# Nanobody variants against a HicA family toxin

The target is a type II toxin-antitoxin system HicA family toxin.

Target sequence: MTFTAKTEKIKSALTSKGFVKEERSKHTFYILVVDGKKTPIHTKLSRGSKEYSKKLLSFMREQLGFEKMRELKDFIECPMSKEEYVRILEERGRI

Starting nanobody, numbered sequentially along the chain: QVQLVESGGGLVQPGGSLRLSCAASGRNANLDEMNWVRQPPGKGLEWVSGIVDEDNFKTYADSVEGRFTIIRDNDKKMVYLQMTSLKTEDTAVYYCAKGPPTGKKRPEDYEGQGTQVTVSS

Folding the sequences together gives this model.
Amino acid sequence: MTFTAKTEKIKSALTSKGFVKEERSKHTFYILVVDGKKTPIHTKLSRGSKEYSKKLLSFMREQLGFEKMRELKDFIECPMSKEEYVRILEERGRI
Amino acid sequence: QVQLVESGGGLVQPGGSLRLSCAASGRNANLDEMNWVRQPPGKGLEWVSGIVDEDNFKTYADSVEGRFTIIRDNDKKMVYLQMTSLKTEDTAVYYCAKGPPTGKKRPEDYEGQGTQVTVSS
Repeated sequence: MTFTAKTEKIKSALTSKGFVKEERSKHTFYILVVDGKKTPIHTKLSRGSKEYSKKLLSFMREQLGFEKMRELKDFIECPMSKEEYVRILEERGRI
Repeated sequence: QVQLVESGGGLVQPGGSLRLSCAASGRNANLDEMNWVRQPPGKGLEWVSGIVDEDNFKTYADSVEGRFTIIRDNDKKMVYLQMTSLKTEDTAVYYCAKGPPTGKKRPEDYEGQGTQVTVSS
């Protein structure tokens, strides 16, 4: 079972869940902001990549605080809401 | 298994400066992601700053941004927290951590003993 994701879908999911972007020369960094406060939760996307493979998505899964790829899939493709995502992070001590 | 030793804390007046050190040793002493957290008196642990990966991407909690700088020296296996314009609310025990502070909600969950910073007139 191989899960891949389009970069634009990932960007949309990140912004809808409360991440703000910071552009750098090679990467765009995304940092989660909750109630107006920056958190240690972050991830990055390479400029120019149109689709992400299993290996890179596995790194993203860990950075976003997920234990299973299904959770990342639900985050990217819905139905996971911003509120559900924040609750998961709080329960796991990530924020 | 990594070992982390914090140092450089002390007593300073408001407006003062300190540089905290975190020495990493052991088998997995790479510094790919490092974070500083702190515990103010009578409060829980709060995240302060992080440094990530080859991009040297630095993150700061809003309360310290502009005043603190995280610095990494991969050759010496050291991470520093340069603190300036210190305030009384910066009084805390400071801990460094390798990787995200997942599941570490208490001071005893950290590898090092931490270093005390006291900002007082």

All structures and binding effects described here are computed predictions rather than measurements.

## 1. K105Q

Q: Binder K105 only grazes target G93. What does K105Q do to the starting nanobody?

A: Predicted binding is about the same, so the start remains the parent sequence, the best so far and the basis for the next variant. Glutamine also grazes G93, suggesting that the charge matters little here.

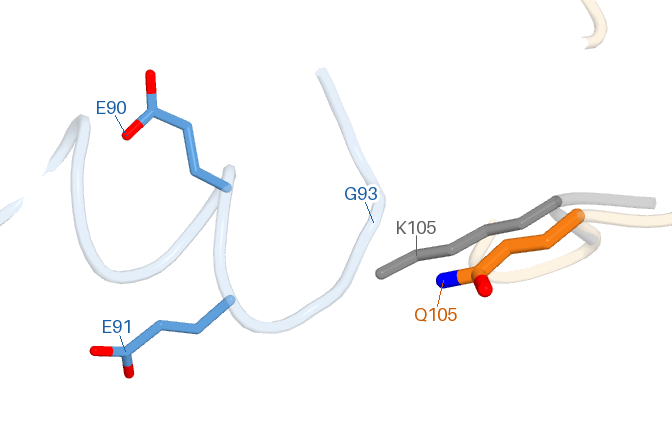
K105Q near target E90, E91 and G93, with the old side chain gray, the new one orange and target residues blue. Here and below, any dashes link polar atoms that lie close in one sampled model; the text goes by what most predictions agree on, which may be fewer bonds.

## 2. E33D/T102G

Q: Binder E33 lightly touches target H42, and binder T102 rests against target R94. What follows from shortening both with E33D/T102G?

A: The modelled interaction gets weaker. The variant cannot be placed on the target with confidence, so contacts offer no explanation, and neither swap can be singled out.

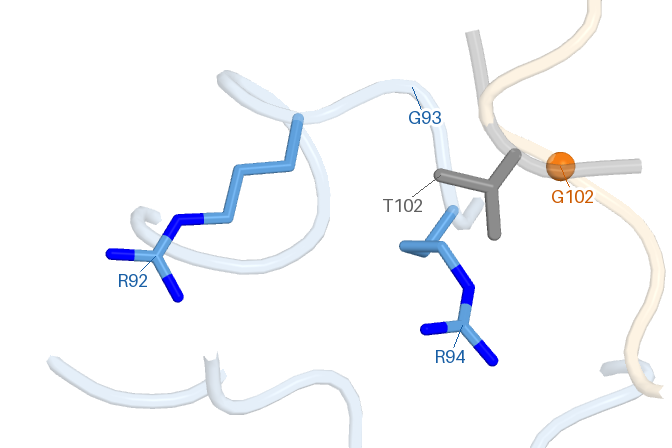
T102G beside target R92, G93 and R94.

## 3. T102D/K105R

Q: Binder T102 lies against target R94, while binder K105 skims target G93. How does T102D/K105R fare?

A: Predicted binding hardly changes. D102 brushes target R92 and G93, and R105 finds no lasting contact. Binder K104 gains packing with target R92 and a hydrogen bond to the target's E91 backbone, while binder D55 loses its salt bridge to target K44. These shifts may offset each other.

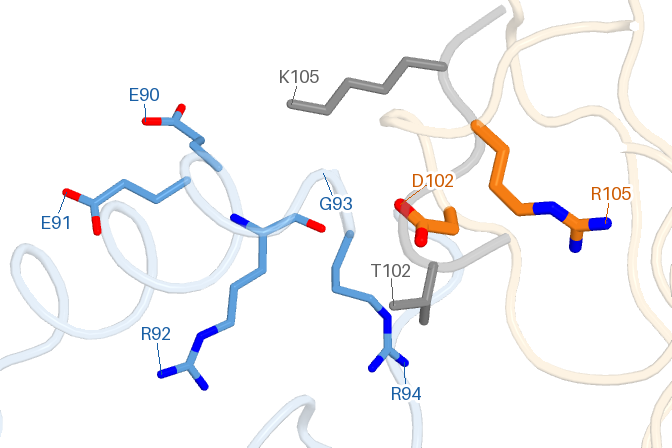
T102D/K105R with the target stretch from E90 to R94.

## 4. T102Y

Q: T102Y puts an aromatic ring where the binder's threonine meets target R94. What is the effect?

A: The modelled interface holds about level. Tyrosine also lies against R94, apparently adding little. Elsewhere, binder D53 gains contact with target F29, and binder D55 gives up its salt bridge to target K44.

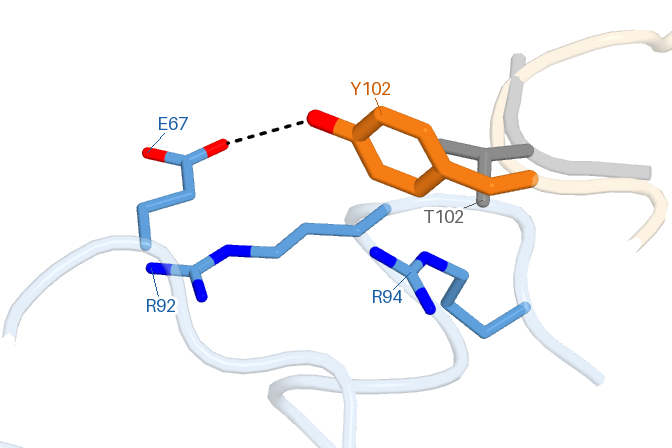
T102Y near target E67, R92 and R94.

## 5. D55E

Q: Binder D55 hydrogen-bonds to target H27, leans on target F29 and forms a salt bridge with target K44. What happens when D55E lengthens it by one methylene?

A: The swap is predicted to improve binding and joins the parent sequence. E55 trades the old contacts for packing against target R24 and K26, with hydrogen bonds to the S25 side chain and the backbone of S25 and K26. Binder E54 also settles against target K44. The extra length probably lets the carboxylate reach hydrogen-bond donors in this positively charged loop.

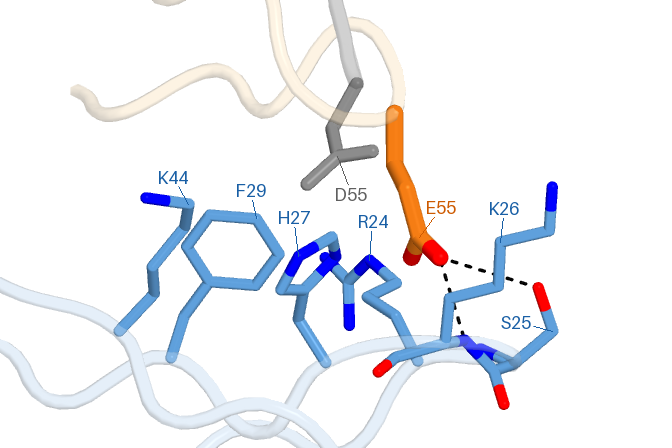
D55E with target R24, S25, K26, H27, F29 and K44.

## 6. E33M

Q: Binder E33 makes only glancing contact with target H42. How does E33M, with its flexible nonpolar side chain, compare?

A: This variant is predicted to bind more weakly. Methionine still only skims H42. Binder D53 gains a salt bridge to target K44, but binder E54 loses its packing there, and binder E55 loses its hydrogen bond to the target's S25 backbone. Those indirect losses may outweigh the gain.

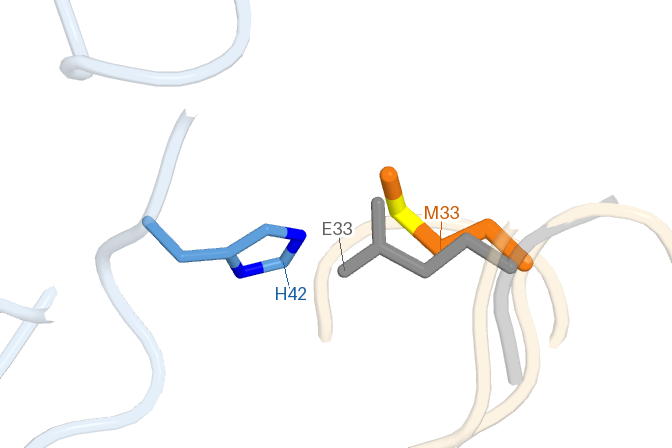
E33M beside target H42.

## 7. E55D/P101V

Q: Binder E55 holds the target loop from R24 to K26. Binder P101 sits against target P40 and hydrogen-bonds through its backbone to target R94. What does E55D/P101V do?

A: The modelled interface deteriorates. D55 falls back to target H27 and F29, while V101 just brushes P40 and lacks the bond to R94. Binder E54 also loses its packing with target K44. Either swap could contribute, since both surrender contacts.

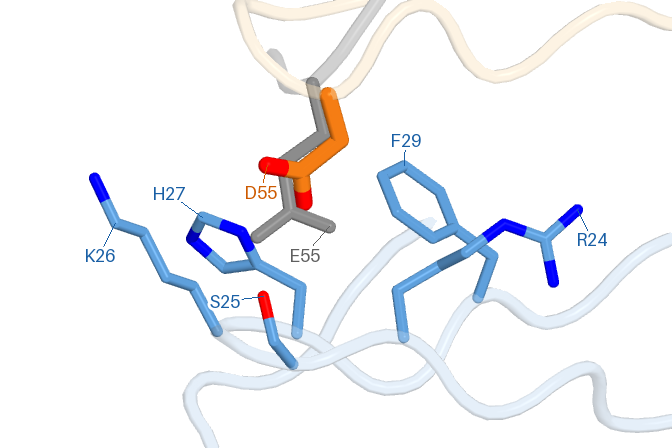
E55D with target R24, S25, K26, H27 and F29.

## 8. T102D

Q: In the current parent sequence, T102 only skims target R92, G93 and R94. What does T102D do alone?

A: The modelled interaction gets stronger, and D102 is carried forward with E55. Aspartate merely grazes G93, but binder K104 gains packing against target R92. A negative charge near the target's arginines, or a shift in the binder loop, may help. The level result of variant 3 comes with binder R105 and D55, so context seems to matter.

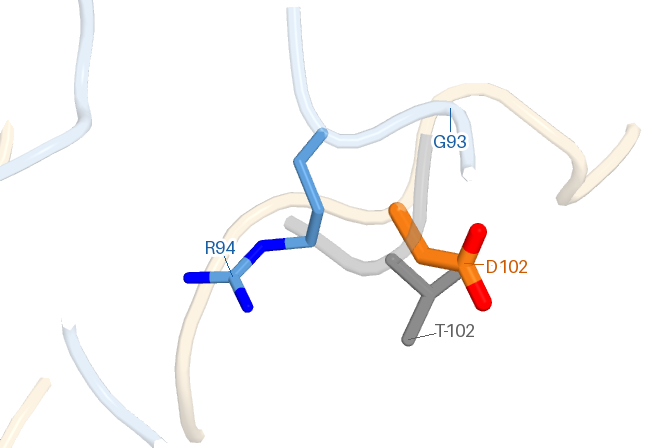
T102D near target G93 and R94.

## 9. E54L

Q: Binder E54 lies along target K44 and forms a salt bridge with it. What comes of making it hydrophobic with E54L?

A: E54L is predicted to impair binding. Leucine keeps no stable contact with the target, although binder E55 adds a hydrogen bond to target H27. The likely cost is the charge pairing with K44, which a hydrocarbon side chain cannot supply.

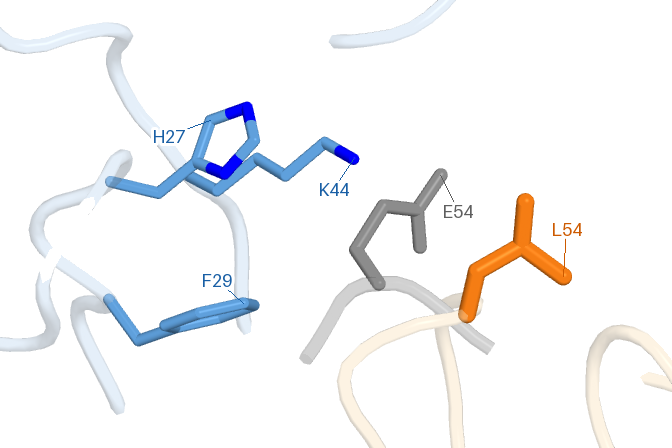
E54L with target H27, F29 and K44.

## 10. E55D

Q: Binder E55 contacts target K26 and hydrogen-bonds to its backbone and to target S25. How does E55D fare as a single swap?

A: Predicted binding weakens. Aspartate hydrogen-bonds to target H27 and rests on target F29, letting go of S25 and K26. Since the charge is unchanged, this supports reach as the advantage of glutamate.

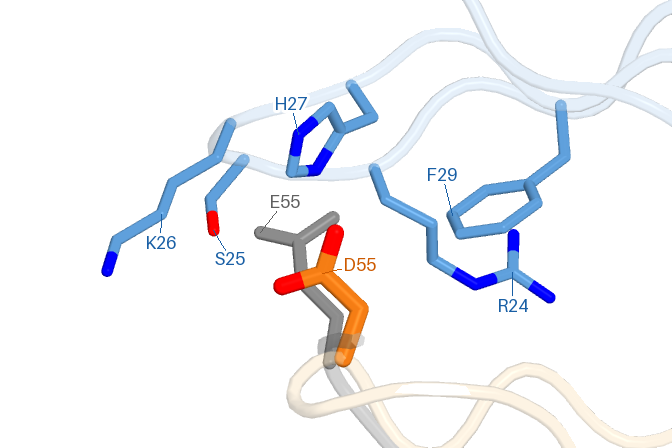
E55D beside target R24 to H27 and F29.

## 11. K104Y

Q: Binder K104 hydrogen-bonds to the backbone of target E91 and lies against target R92 and G93. What does K104Y bring?

A: The modelled interaction gets much weaker. Tyrosine keeps those contacts and adds packing with E91, so the contacts do not explain the drop. One possibility is that lysine's positive charge suits the acidic E90 and E91 at the end of the target helix.

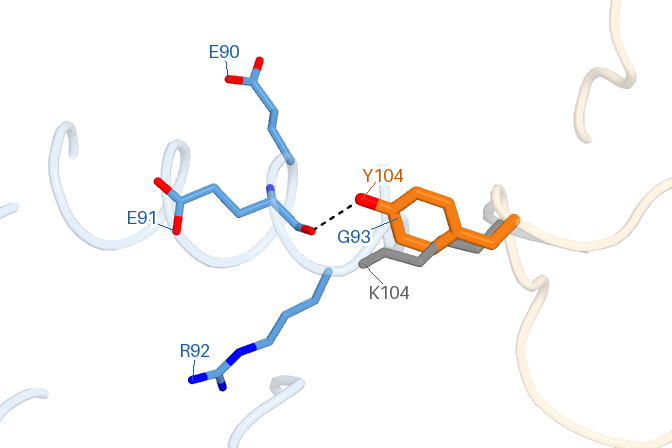
K104Y with target E90, E91, R92 and G93.

## 12. V52H/F57Y

Q: Binder V52 sits against target H42, and binder F57 nestles among target E22, R24, F29 and I31. What happens when V52H/F57Y adds polar groups to both?

A: The pair is predicted to impair binding. H52 adds a hydrogen bond to H42, Y57 one to E22, and binder E55 one to target H27. However, Y57 lacks the contact with I31, and binder E54 loses its salt bridge to target K44. The new bonds apparently fail to repay these losses, though neither swap is isolated.

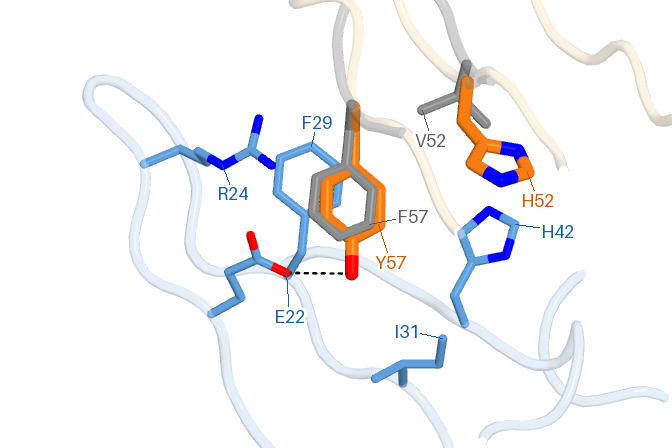
V52H/F57Y among target E22, R24, F29, I31 and H42.

## 13. V52L/E54M

Q: Binder V52 contacts target H42, and binder E54 pairs with target K44. How does V52L/E54M compare with the parent sequence?

A: It is predicted to bind more weakly. L52 stays against H42, but M54 has no persistent partner. Binder E55 gains a hydrogen bond to target H27 while losing those to target S25 and the K26 backbone. Given variant 9, removal of the acid at position 54 is a plausible cause.

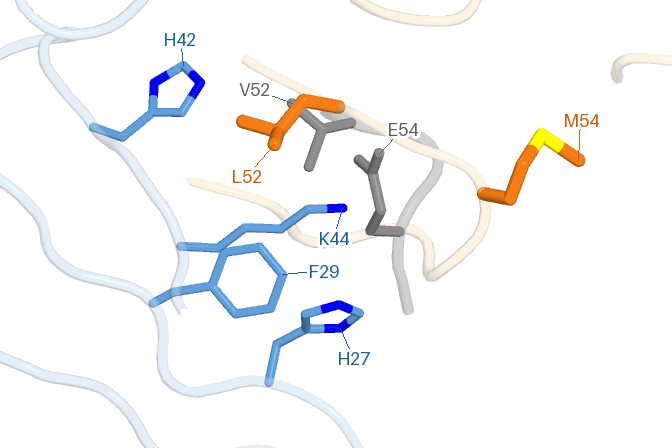
V52L/E54M with target H27, F29, H42 and K44.

## 14. V52L

Q: What does V52L do by itself, enlarging the binder side chain that meets target H42?

A: The modelled interaction is essentially unchanged, and the parent sequence keeps valine. Leucine touches target F29 as well as H42, binder E54 also reaches F29, and binder E55 hydrogen-bonds to target H27. This tolerance points toward E54M as the liability in variant 13.

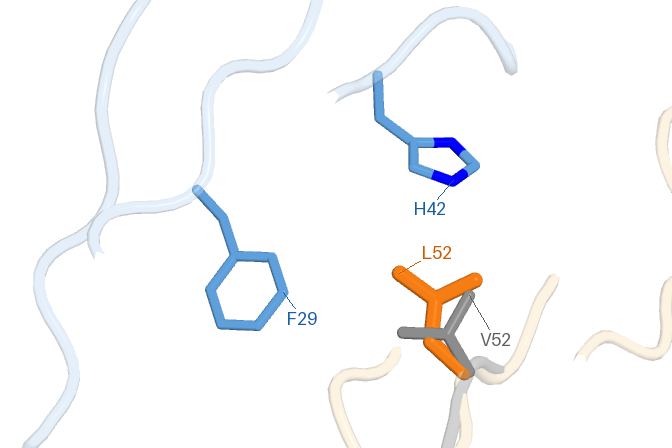
V52L beside target F29 and H42.

## 15. D102P

Q: Binder D102 has just a faint contact with target G93. What is the effect of D102P?

A: The modelled interface deteriorates. Proline makes no regular contact with the target, and the salt bridge between binder E54 and target K44 disappears. Proline removes a charge and restricts the backbone, and either change might alter how the nanobody sits.

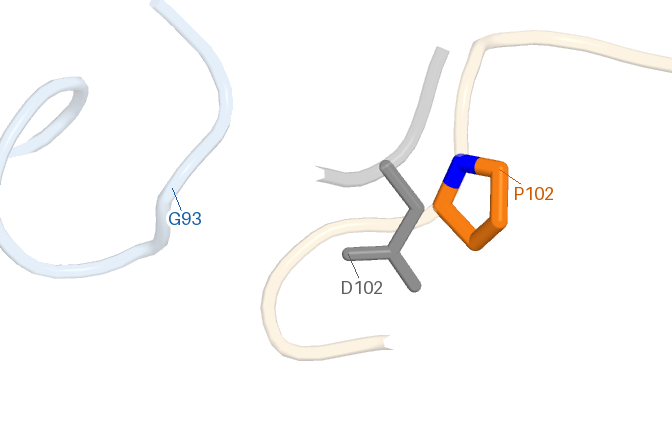
D102P near target G93.

## 16. F57Q

Q: The ring of binder F57 lies against target E22, R24, F29 and I31. What happens when F57Q replaces it with an amide?

A: Predicted binding falls sharply, and no reliable arrangement of the complex emerges. New contacts therefore cannot be read, but glutamine is probably a poor substitute for a broad nonpolar ring over F29 and I31 on the target's strand.

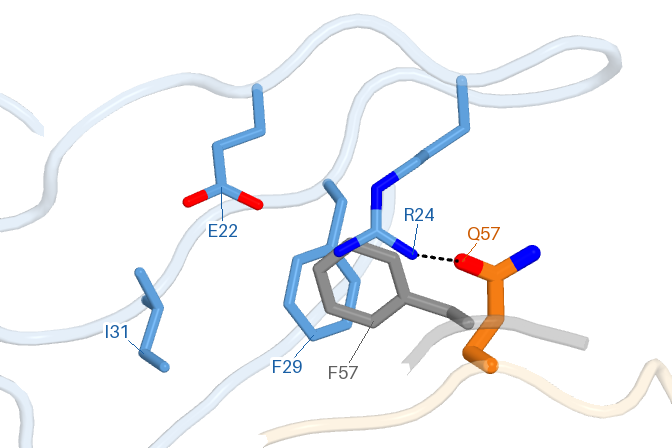
F57Q with target E22, R24, F29 and I31.

## 17. E54Q/P101W

Q: Binder E54 forms a salt bridge with target K44, and binder P101 rests on target P40. Where does E54Q/P101W lead?

A: The modelled interaction gets weaker. Q54 disengages, while W101 keeps the P40 contact and adds a backbone hydrogen bond to target R94. Binder E33 and F57 gain contacts with target H42, as does binder E55 with target H27. Against that, binder F57 leaves target R24, and binder D62 and G103 lose hydrogen bonds to the target backbone at K38 and G93, respectively. The lost charge, the added bulk or both could be responsible.

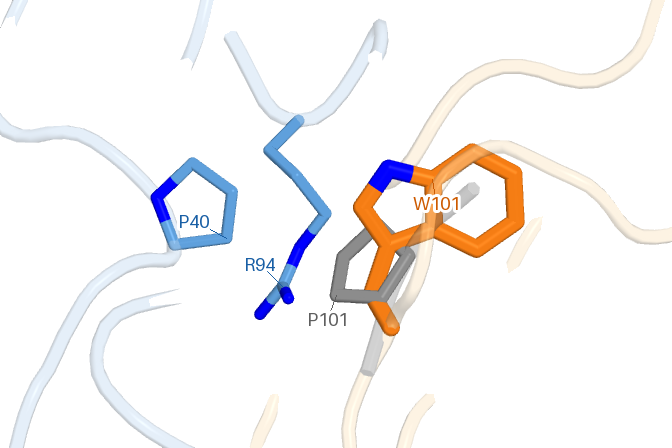
P101W beside target P40 and R94.

## 18. E33Y/G103L

Q: Binder E33 scarcely reaches target H42, and binder G103 shares a backbone-to-backbone hydrogen bond with target G93. What does E33Y/G103L do?

A: This variant is predicted to bind more tightly and becomes the parent sequence. Y33 packs against H42, and L103 keeps the backbone bond while reaching target I95. Binder E55 adds a hydrogen bond to target H27, and binder K104 shifts its packing from target R92 to E91. Both larger side chains plausibly cover unused surface, but their separate contributions are unknown.

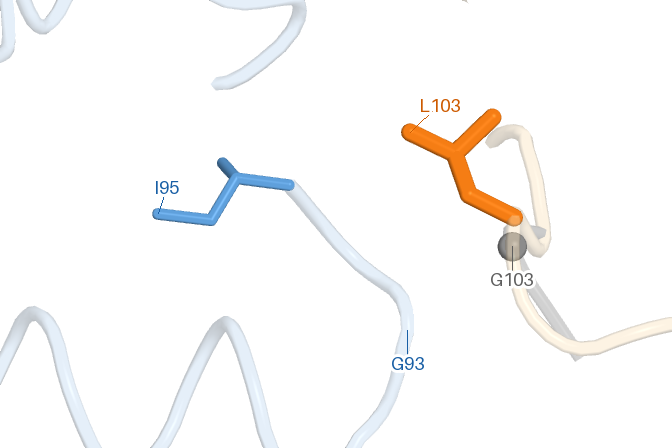
G103L with target G93 and I95.

## What this target wants from a binder

The best design overall is variant 18, which carries E33Y/D55E/T102D/G103L relative to the start. It is predicted to bind far more tightly than the starting nanobody, and its interface is modelled with moderate confidence.

Final sequence: QVQLVESGGGLVQPGGSLRLSCAASGRNANLDYMNWVRQPPGKGLEWVSGIVDEENFKTYADSVEGRFTIIRDNDKKMVYLQMTSLKTEDTAVYYCAKGPPDLKKRPEDYEGQGTQVTVSS

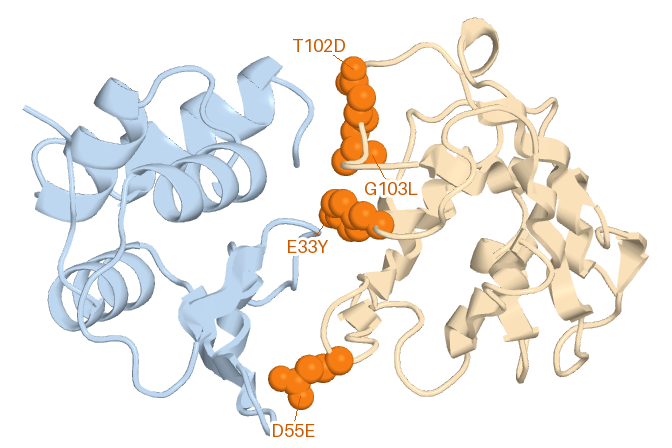
The whole final complex, with the target pale blue, the binder pale orange and side chains that differ from the start as orange spheres.

The predictions favor glutamate at binder positions 54 and 55, the first to pair with target K44 and the second to reach the target stretch from R24 to H27. They also favor phenylalanine at 57, over target F29 and I31, and lysine at 104, beside target E91. F57Q and K104Y bring the largest predicted losses.

Binder Y33 against target H42 and binder L103 against target I95 are favored as a pair. Aspartate is favored at binder position 102 when E55 and K105 are present, and position 52 accepts valine or leucine. Binder W47 covers target T39 and P40, binder D62 and E65 hold target K38, and binder P100 meets target R94, though no variant tests these positions.

The predictions argue against neutralizing binder position 54, shortening 55, or placing methionine at 33 or proline at 102. Extra contacts alone are a poor guide, as several variants gain them while the modelled interaction stays level or weakens.